Biochemist: The target is bacterial dihydrofolate reductase: MTRPPDISLIVAMARNRVIGADNAMPWHLSADLKRFRALTLGKPVLMGRKTHESIGRVLPGRQNIILTRSPDFHAPGCTIVHDLGELATVCSGAPELMVIGGSAVYEALLPRARRLYLTLIDHDYPGDTYFPEFAAADWREISREDVRNDPDFPWPYSYLVLERASPEARCQ

The starting nanobody, numbered sequentially along its chain, is: EVKLVESGGGLVQPGGSLRLSCAASGSLSRFGLVGWYRQTPGKQRDLVADIFSSGITNYGDSVKGRFTISRDNTKNTVYLQMNSLKPEDTAVYYCYGSRRFLPAYWGQGTQVTVSS

Every structure and binding outcome here is a computational prediction rather than a measurement.

Determine whether predicted binding rises after the nanobody substitutions Ser54His and Ser98Ile.

Structural biologist: No, it falls sharply. Ser54 in CDR2 originally hydrogen-bonds to target Asp128, while Ser98 in CDR3 lies against target Ala24 and bonds to the Met25 backbone. The larger replacements may crowd these sites, but the variant has no reliable placement to inspect.

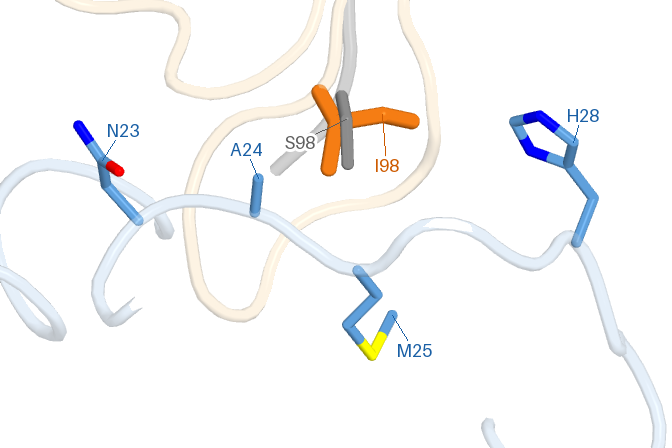
Ser98Ile overlaid on the earlier pose near target Ala24 and Met25, with the old side chain gray, the new one orange and target residues blue. These views use one predicted model apiece and draw its polar contacts as dashes; the description keeps to bonds found in a majority of the models.

Biochemist: After Phe52Leu, Ser98Ala and Phe101Tyr, does predicted binding go down?

Structural biologist: No, it stays level, though the pose shifts. CDR2 position 52 trades target Gly20, Ala21, Pro126 and Gly127 for Pro26, and Ala98 loses the serine's bond. Tyr101 in CDR3 stays among target Phe36, Ile55 and Ile100, adding a bond to the Ile100 backbone. Gains and losses may cancel, and the start remains the running best.

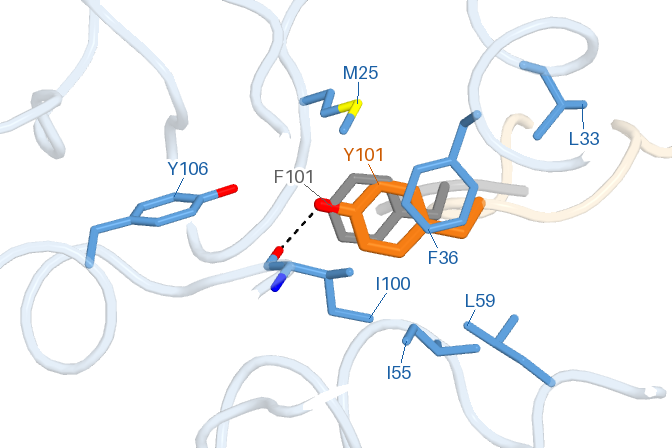
Phe101Tyr among target Phe36, Ile55 and Ile100.

Biochemist: With Ser54Gly, Thr57Ile and Phe101Trp, is the binder predicted to attach better?

Structural biologist: Yes, it attaches better. Trp101 keeps target Phe36 and Ile100, reaches Ile10 and Val11, and bonds to the Ile100 backbone. Gly54 gives up the bond to target Asp128, and CDR2 position 57 makes no lasting contact either way. A larger ring filling a hydrophobic pocket is a plausible explanation, though not an isolated one. All three substitutions carry forward.

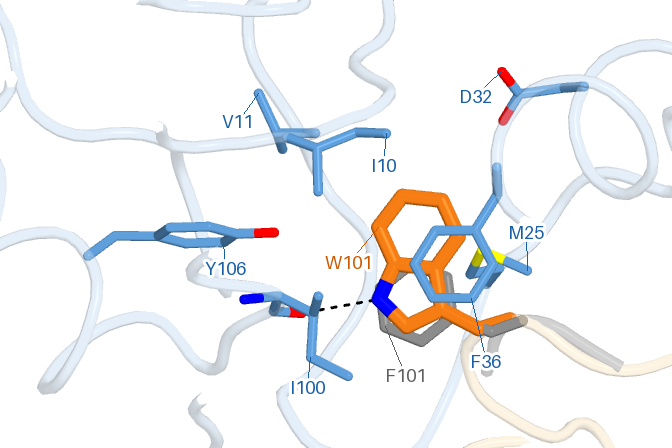
Phe101Trp beside target Ile10, Val11, Phe36 and Ile100.

Biochemist: Does predicted binding rise after Ser98Lys and Trp101Tyr?

Structural biologist: No, it falls far below the running best. Lys98 touches target Met25 without serine's hydrogen bond, and Tyr101 retains target Phe36 and Ile100 but loses Ile10 and Val11. CDR1's bonds to target Asn23 and Glu53 also disappear. Tyrosine was tolerated earlier, so I suspect the long, charged lysine, although losing tryptophan may contribute.

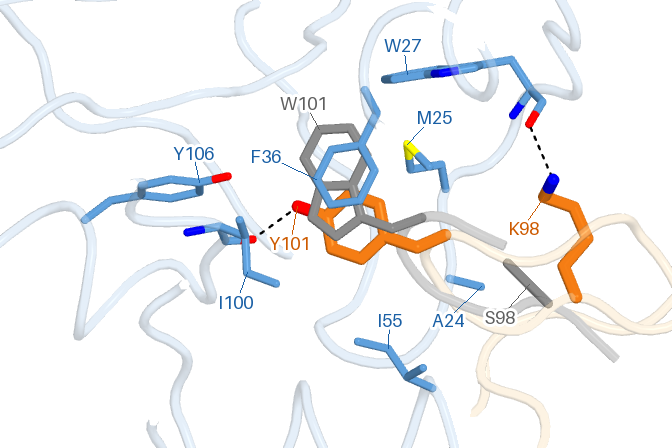
Trp101Tyr and Ser98Lys near target Met25, Phe36 and Ile100.

Biochemist: Do Arg100Lys and Tyr105Phe, both in CDR3, lower predicted binding?

Structural biologist: No, it stays level. Like arginine, Lys100 bonds to the backbone of target Ile19, Ala21 and Ala24, so a long, positive side chain seems to suit these carbonyls. Neither residue at 105 holds a steady contact. The running best is unchanged.

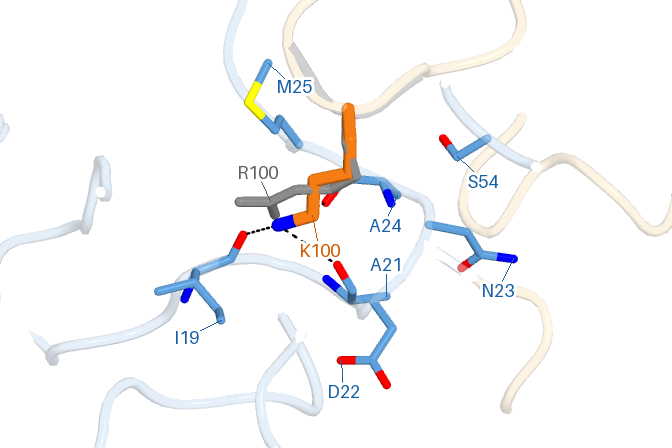
Arg100Lys beside target Ile19, Ala21 and Ala24.

Biochemist: Does the modelled binder attach better with Ile56Leu, Arg100Asn and Trp101Val?

Structural biologist: No, far less well, with no trustworthy pose. Asparagine probably cannot reach the carbonyls that Arg100 binds, and valine would fill much less of Trp101's pocket. Leucine also reshapes CDR2's contact with target Gly127 and Asp128, so the blame cannot be assigned.

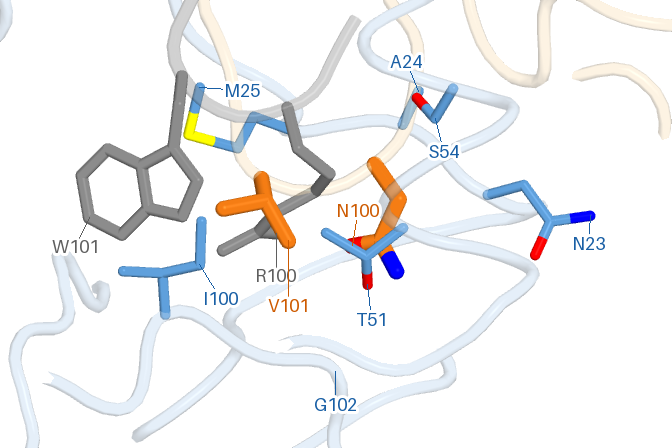
Arg100Asn and Trp101Val near target Ala24, Met25 and Ile100.

Biochemist: Determine whether predicted binding rises after Ser98Gln and Trp101Met.

Structural biologist: No, it drops steeply, and the placement becomes uncertain. Glutamine may be too long for serine's spot against target Ala24 and Met25, while flexible methionine lacks the broad ring that meets target Phe36.

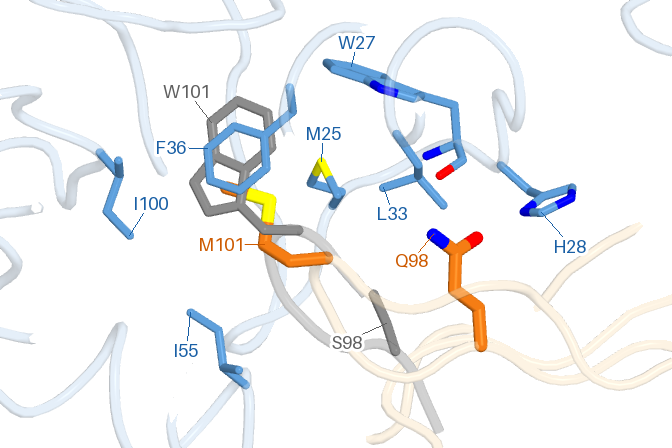
Trp101Met and Ser98Gln near target Met25, Phe36 and Ile100.

Biochemist: After Phe31Asp, Ser98Arg and Trp101Phe, does predicted binding go down?

Structural biologist: Yes, a long way, leaving no dependable pose. Phe31 in CDR1 only grazes target Asn23, and the starting design already accommodates Phe101. Arg98 is my suspect, since every enlargement there has accompanied a large loss, though never as a lone substitution.

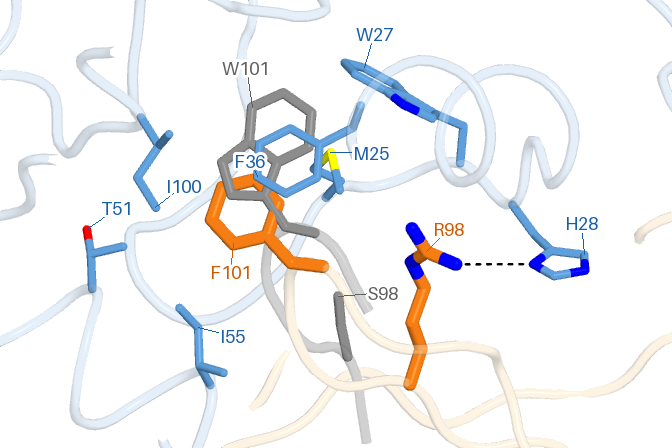
Trp101Phe and Ser98Arg near target Met25, His28 and Phe36.

Biochemist: Is attachment predicted to improve with Phe31Gln and Leu102Val?

Structural biologist: No, it is about as before. Gln31 brushes target Asn23 just as phenylalanine does. In CDR3, the shorter Val102 keeps target Ile55 but loses Arg57 and Leu59, suggesting those contacts are dispensable here. Neither substitution is kept.

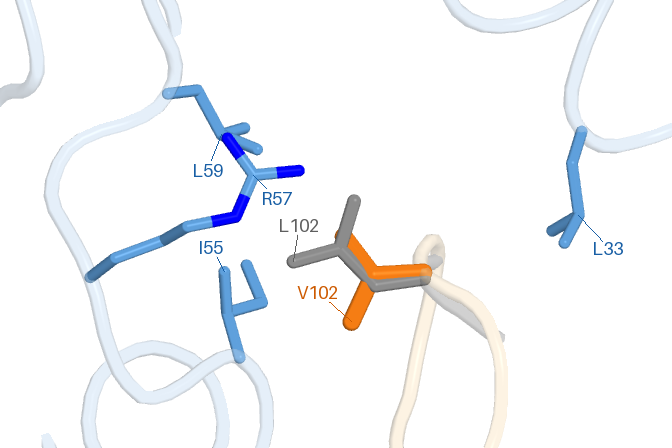
Leu102Val near target Ile55, Arg57 and Leu59.

Biochemist: Does predicted binding rise after Ser29Arg and Leu33Phe in CDR1?

Structural biologist: No, it falls sharply, and no convincing pose emerges. The binder's Ser29 scarcely meets target Asn23, whereas its Leu33 rests against target Pro26. A rigid ring may not fit there, though the added arginine could also be responsible.

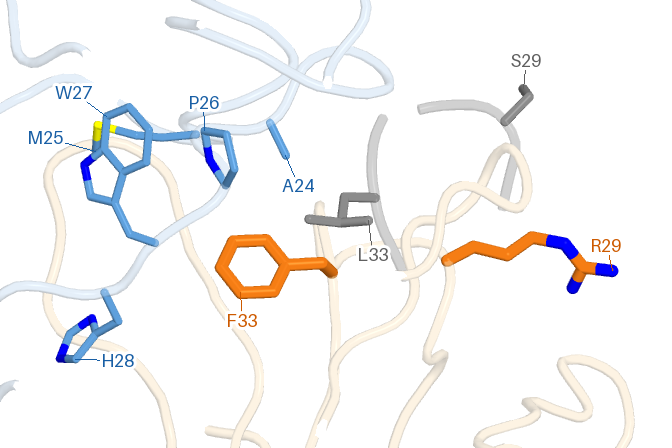
Leu33Phe and Ser29Arg near target Ala24, Pro26 and Trp27.

Biochemist: Do Phe31Tyr and Arg100Glu lower predicted binding?

Structural biologist: Yes, greatly. Tyr31 loses only a marginal contact. Glu100 gains a bond to target Thr51 but forfeits those to the Ile19, Ala21 and Ala24 backbone. Unlike arginine or lysine, a carboxylate cannot donate hydrogen bonds to carbonyls, which probably explains much of the loss.

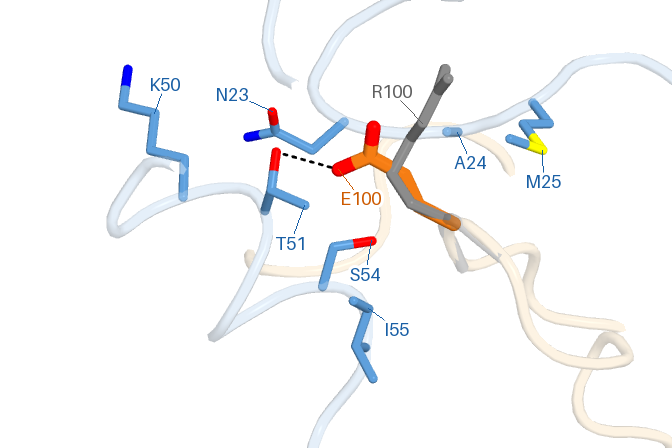
Arg100Glu near target Asn23, Thr51 and Ser54.

Biochemist: With Phe52Ala and Ile57Leu, is the binder predicted to attach better?

Structural biologist: Yes, it attaches better, in a shifted pose. Ala52 sits against target Ala21 and Asp22, giving up Gly20, Pro126 and Gly127, while Leu57 just grazes Pro126. Framework Tyr37 now meets target Pro154, and Gln44 bonds to the Asp150 backbone. Removing the ring may let the nanobody settle differently. This pair joins the running best.

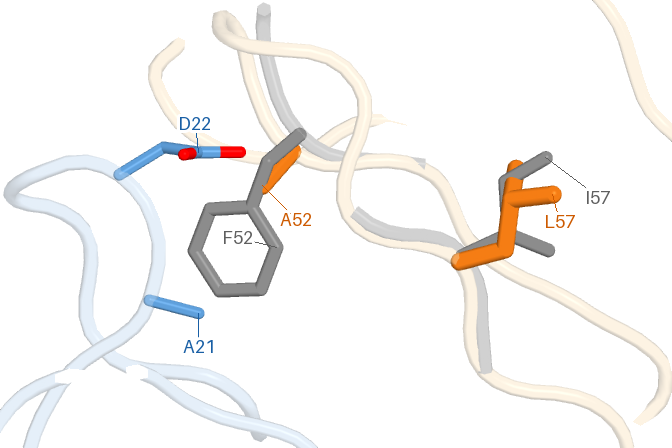
Phe52Ala and Ile57Leu near target Ala21 and Asp22, with the old binder overlaid on the new pose.

Biochemist: Determine whether predicted binding rises after Ala52Thr and Leu102Val.

Structural biologist: No, it falls steeply. Thr52 adds a bond to target Asp22, but the binder's Ser53 and Gly55 lose theirs to that residue. Val102 keeps target Arg57 and loses Ile55. Valine was tolerated in the earlier pose, so branched threonine disturbing CDR2 seems the likelier cause.

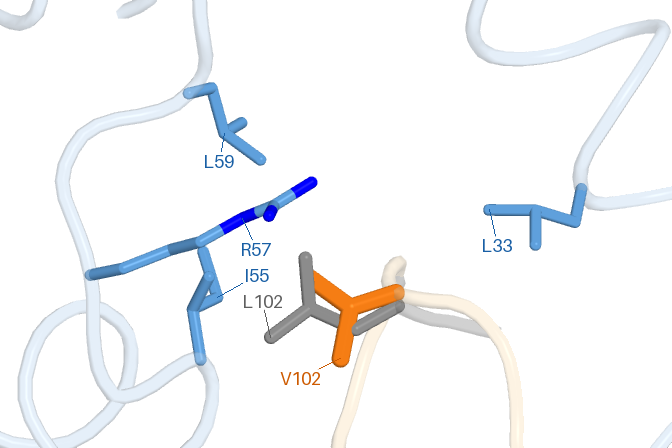
Leu102Val near target Ile55 and Arg57.

Biochemist: After Tyr96Leu and Leu102Ser, does predicted binding go down?

Structural biologist: No, it goes up instead. At the base of CDR3, Leu96 loses a faint contact with target His28. Ser102 only skims target Ile55 and Arg57, where leucine sat firmly. Trp101 gains a backbone bond to target Arg57, while Arg100 loses one to target Ser54. The loop may settle better, but the contacts don't clearly explain the gain. Both substitutions enter the running best.

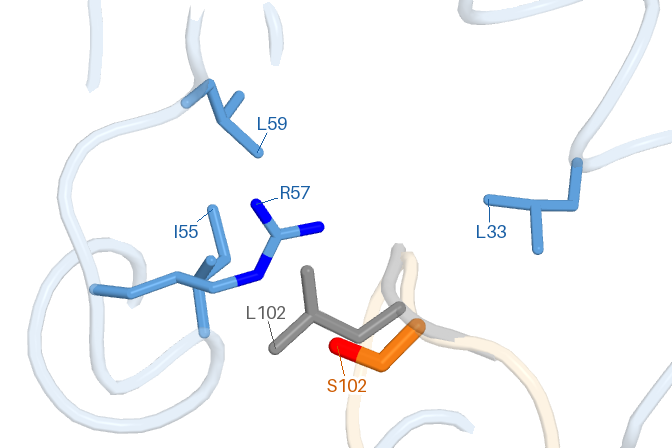
Leu102Ser near target Leu33, Ile55 and Arg57.

Biochemist: Does the modelled binder attach better with Leu57Ser and Pro103Gly?

Structural biologist: No, much less well. Position 57 still just brushes target Pro126, but Gly103 largely gives up proline's contact with target Leu33. Framework Gln44 also loses its bonds to target Asp150 and Phe153. Proline may both supply hydrophobic surface and stiffen CDR3.

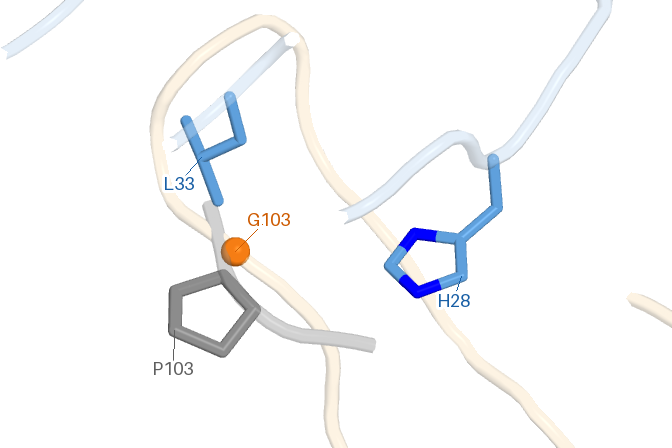
Pro103Gly near target His28 and Leu33.

Biochemist: Does predicted binding rise after Ile56Asn and Ser102Asp?

Structural biologist: No, it falls heavily, with no credible placement. Ile56 lies between the target's Ala21–Asp22 and Pro126–Asp128 stretches, where a polar amide may fit poorly. Asp102 would put a charge near hydrophobic target Leu33 and Ile55. Either could be costly.

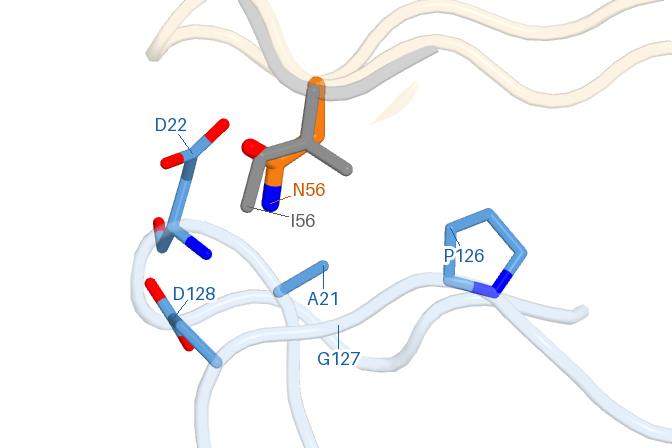
Ile56Asn overlaid on the earlier pose near target Ala21, Asp22, Pro126 and Asp128.

Biochemist: Do Gly55His and Arg100Thr lower predicted binding?

Structural biologist: Yes, markedly. His55 keeps glycine's backbone bond to target Asp22 and adds contacts with Asp22 and Pro126. Thr100 retains target Met25, Ser54 and Ile55, arginine's partners in this pose. These local contacts don't explain the drop, but framework Tyr37 and Gln44 lose their hold on the target's Asp150–Pro154 loop.

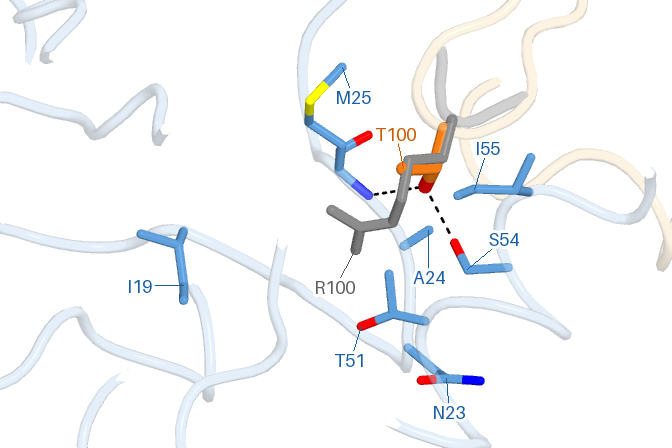
Arg100Thr near target Met25, Ser54 and Ile55.

Biochemist: Is attachment predicted to improve with Gly32Asp and Leu33Ser?

Structural biologist: No, it is far weaker, and the pose is unresolved. Aspartate adds bulk and charge where Gly32 skims target Ala24, and serine removes leucine's hydrophobic contact with target Pro26 and Trp27. Both are plausible causes.

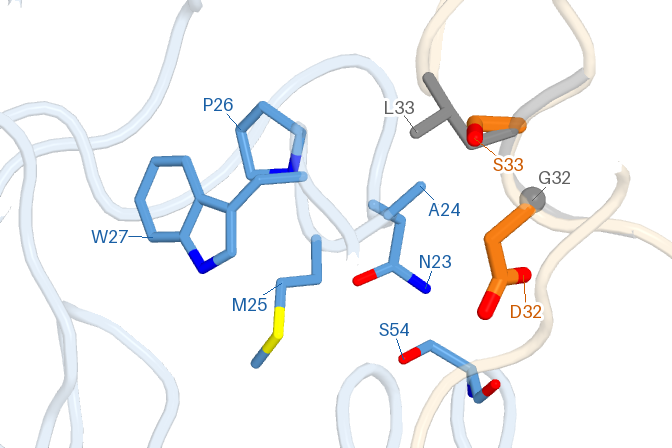
Leu33Ser and Gly32Asp overlaid on the earlier pose near target Ala24, Pro26 and Trp27.

Biochemist: Which design is best overall?

Structural biologist: The one carrying Phe52Ala, Ser54Gly, Thr57Leu, Tyr96Leu, Phe101Trp and Leu102Ser. It is predicted to bind far better than the start, with a confidently modelled interface.

Its sequence is: EVKLVESGGGLVQPGGSLRLSCAASGSLSRFGLVGWYRQTPGKQRDLVADIASGGILNYGDSVKGRFTISRDNTKNTVYLQMNSLKPEDTAVYYCLGSRRWSPAYWGQGTQVTVSS

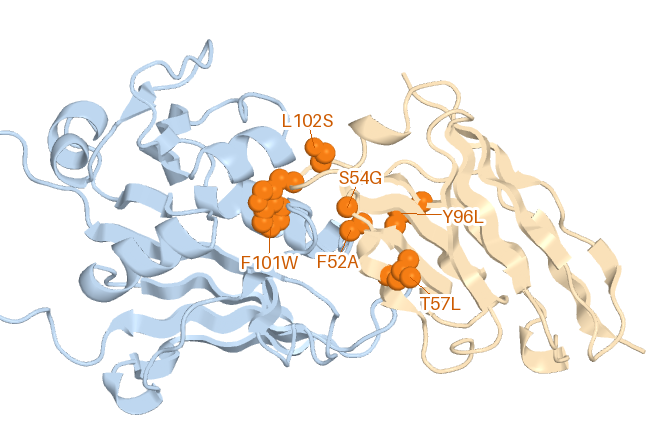
The final complex, with the target pale blue, the binder pale orange and side chains differing from the start as orange spheres.

Biochemist: What does this target want from a binder?

Structural biologist: The predictions favor a large aromatic at binder position 101, with tryptophan ending up among target Met25, Asp32, Leu33, Phe36 and Ile55. Beside it they favor a long, positive residue at 100, a small one at 98 and proline at 103. Arg99 bonds to the target's Glu53–Ile55 backbone, while position 102 needs little bulk.

In CDR2, they favor compact Ala52, Gly54 and Gly55, with the loop's backbone bonding to target Asp22, and hydrophobic Ile56 reaching Pro126. Binder Leu33 covers target Pro26 and Trp27, and framework Tyr37, Gln44, Arg45 and Leu47 hold the target's Asp150–Trp155 loop.

Since the substitutions come in groups, the warnings are inferences: avoid enlarging 98, shortening or reversing the charge at 100, removing the ring at 101 or 103, and making 33 or 56 polar. An extra local hydrogen bond is no predicted advantage when contacts elsewhere give way.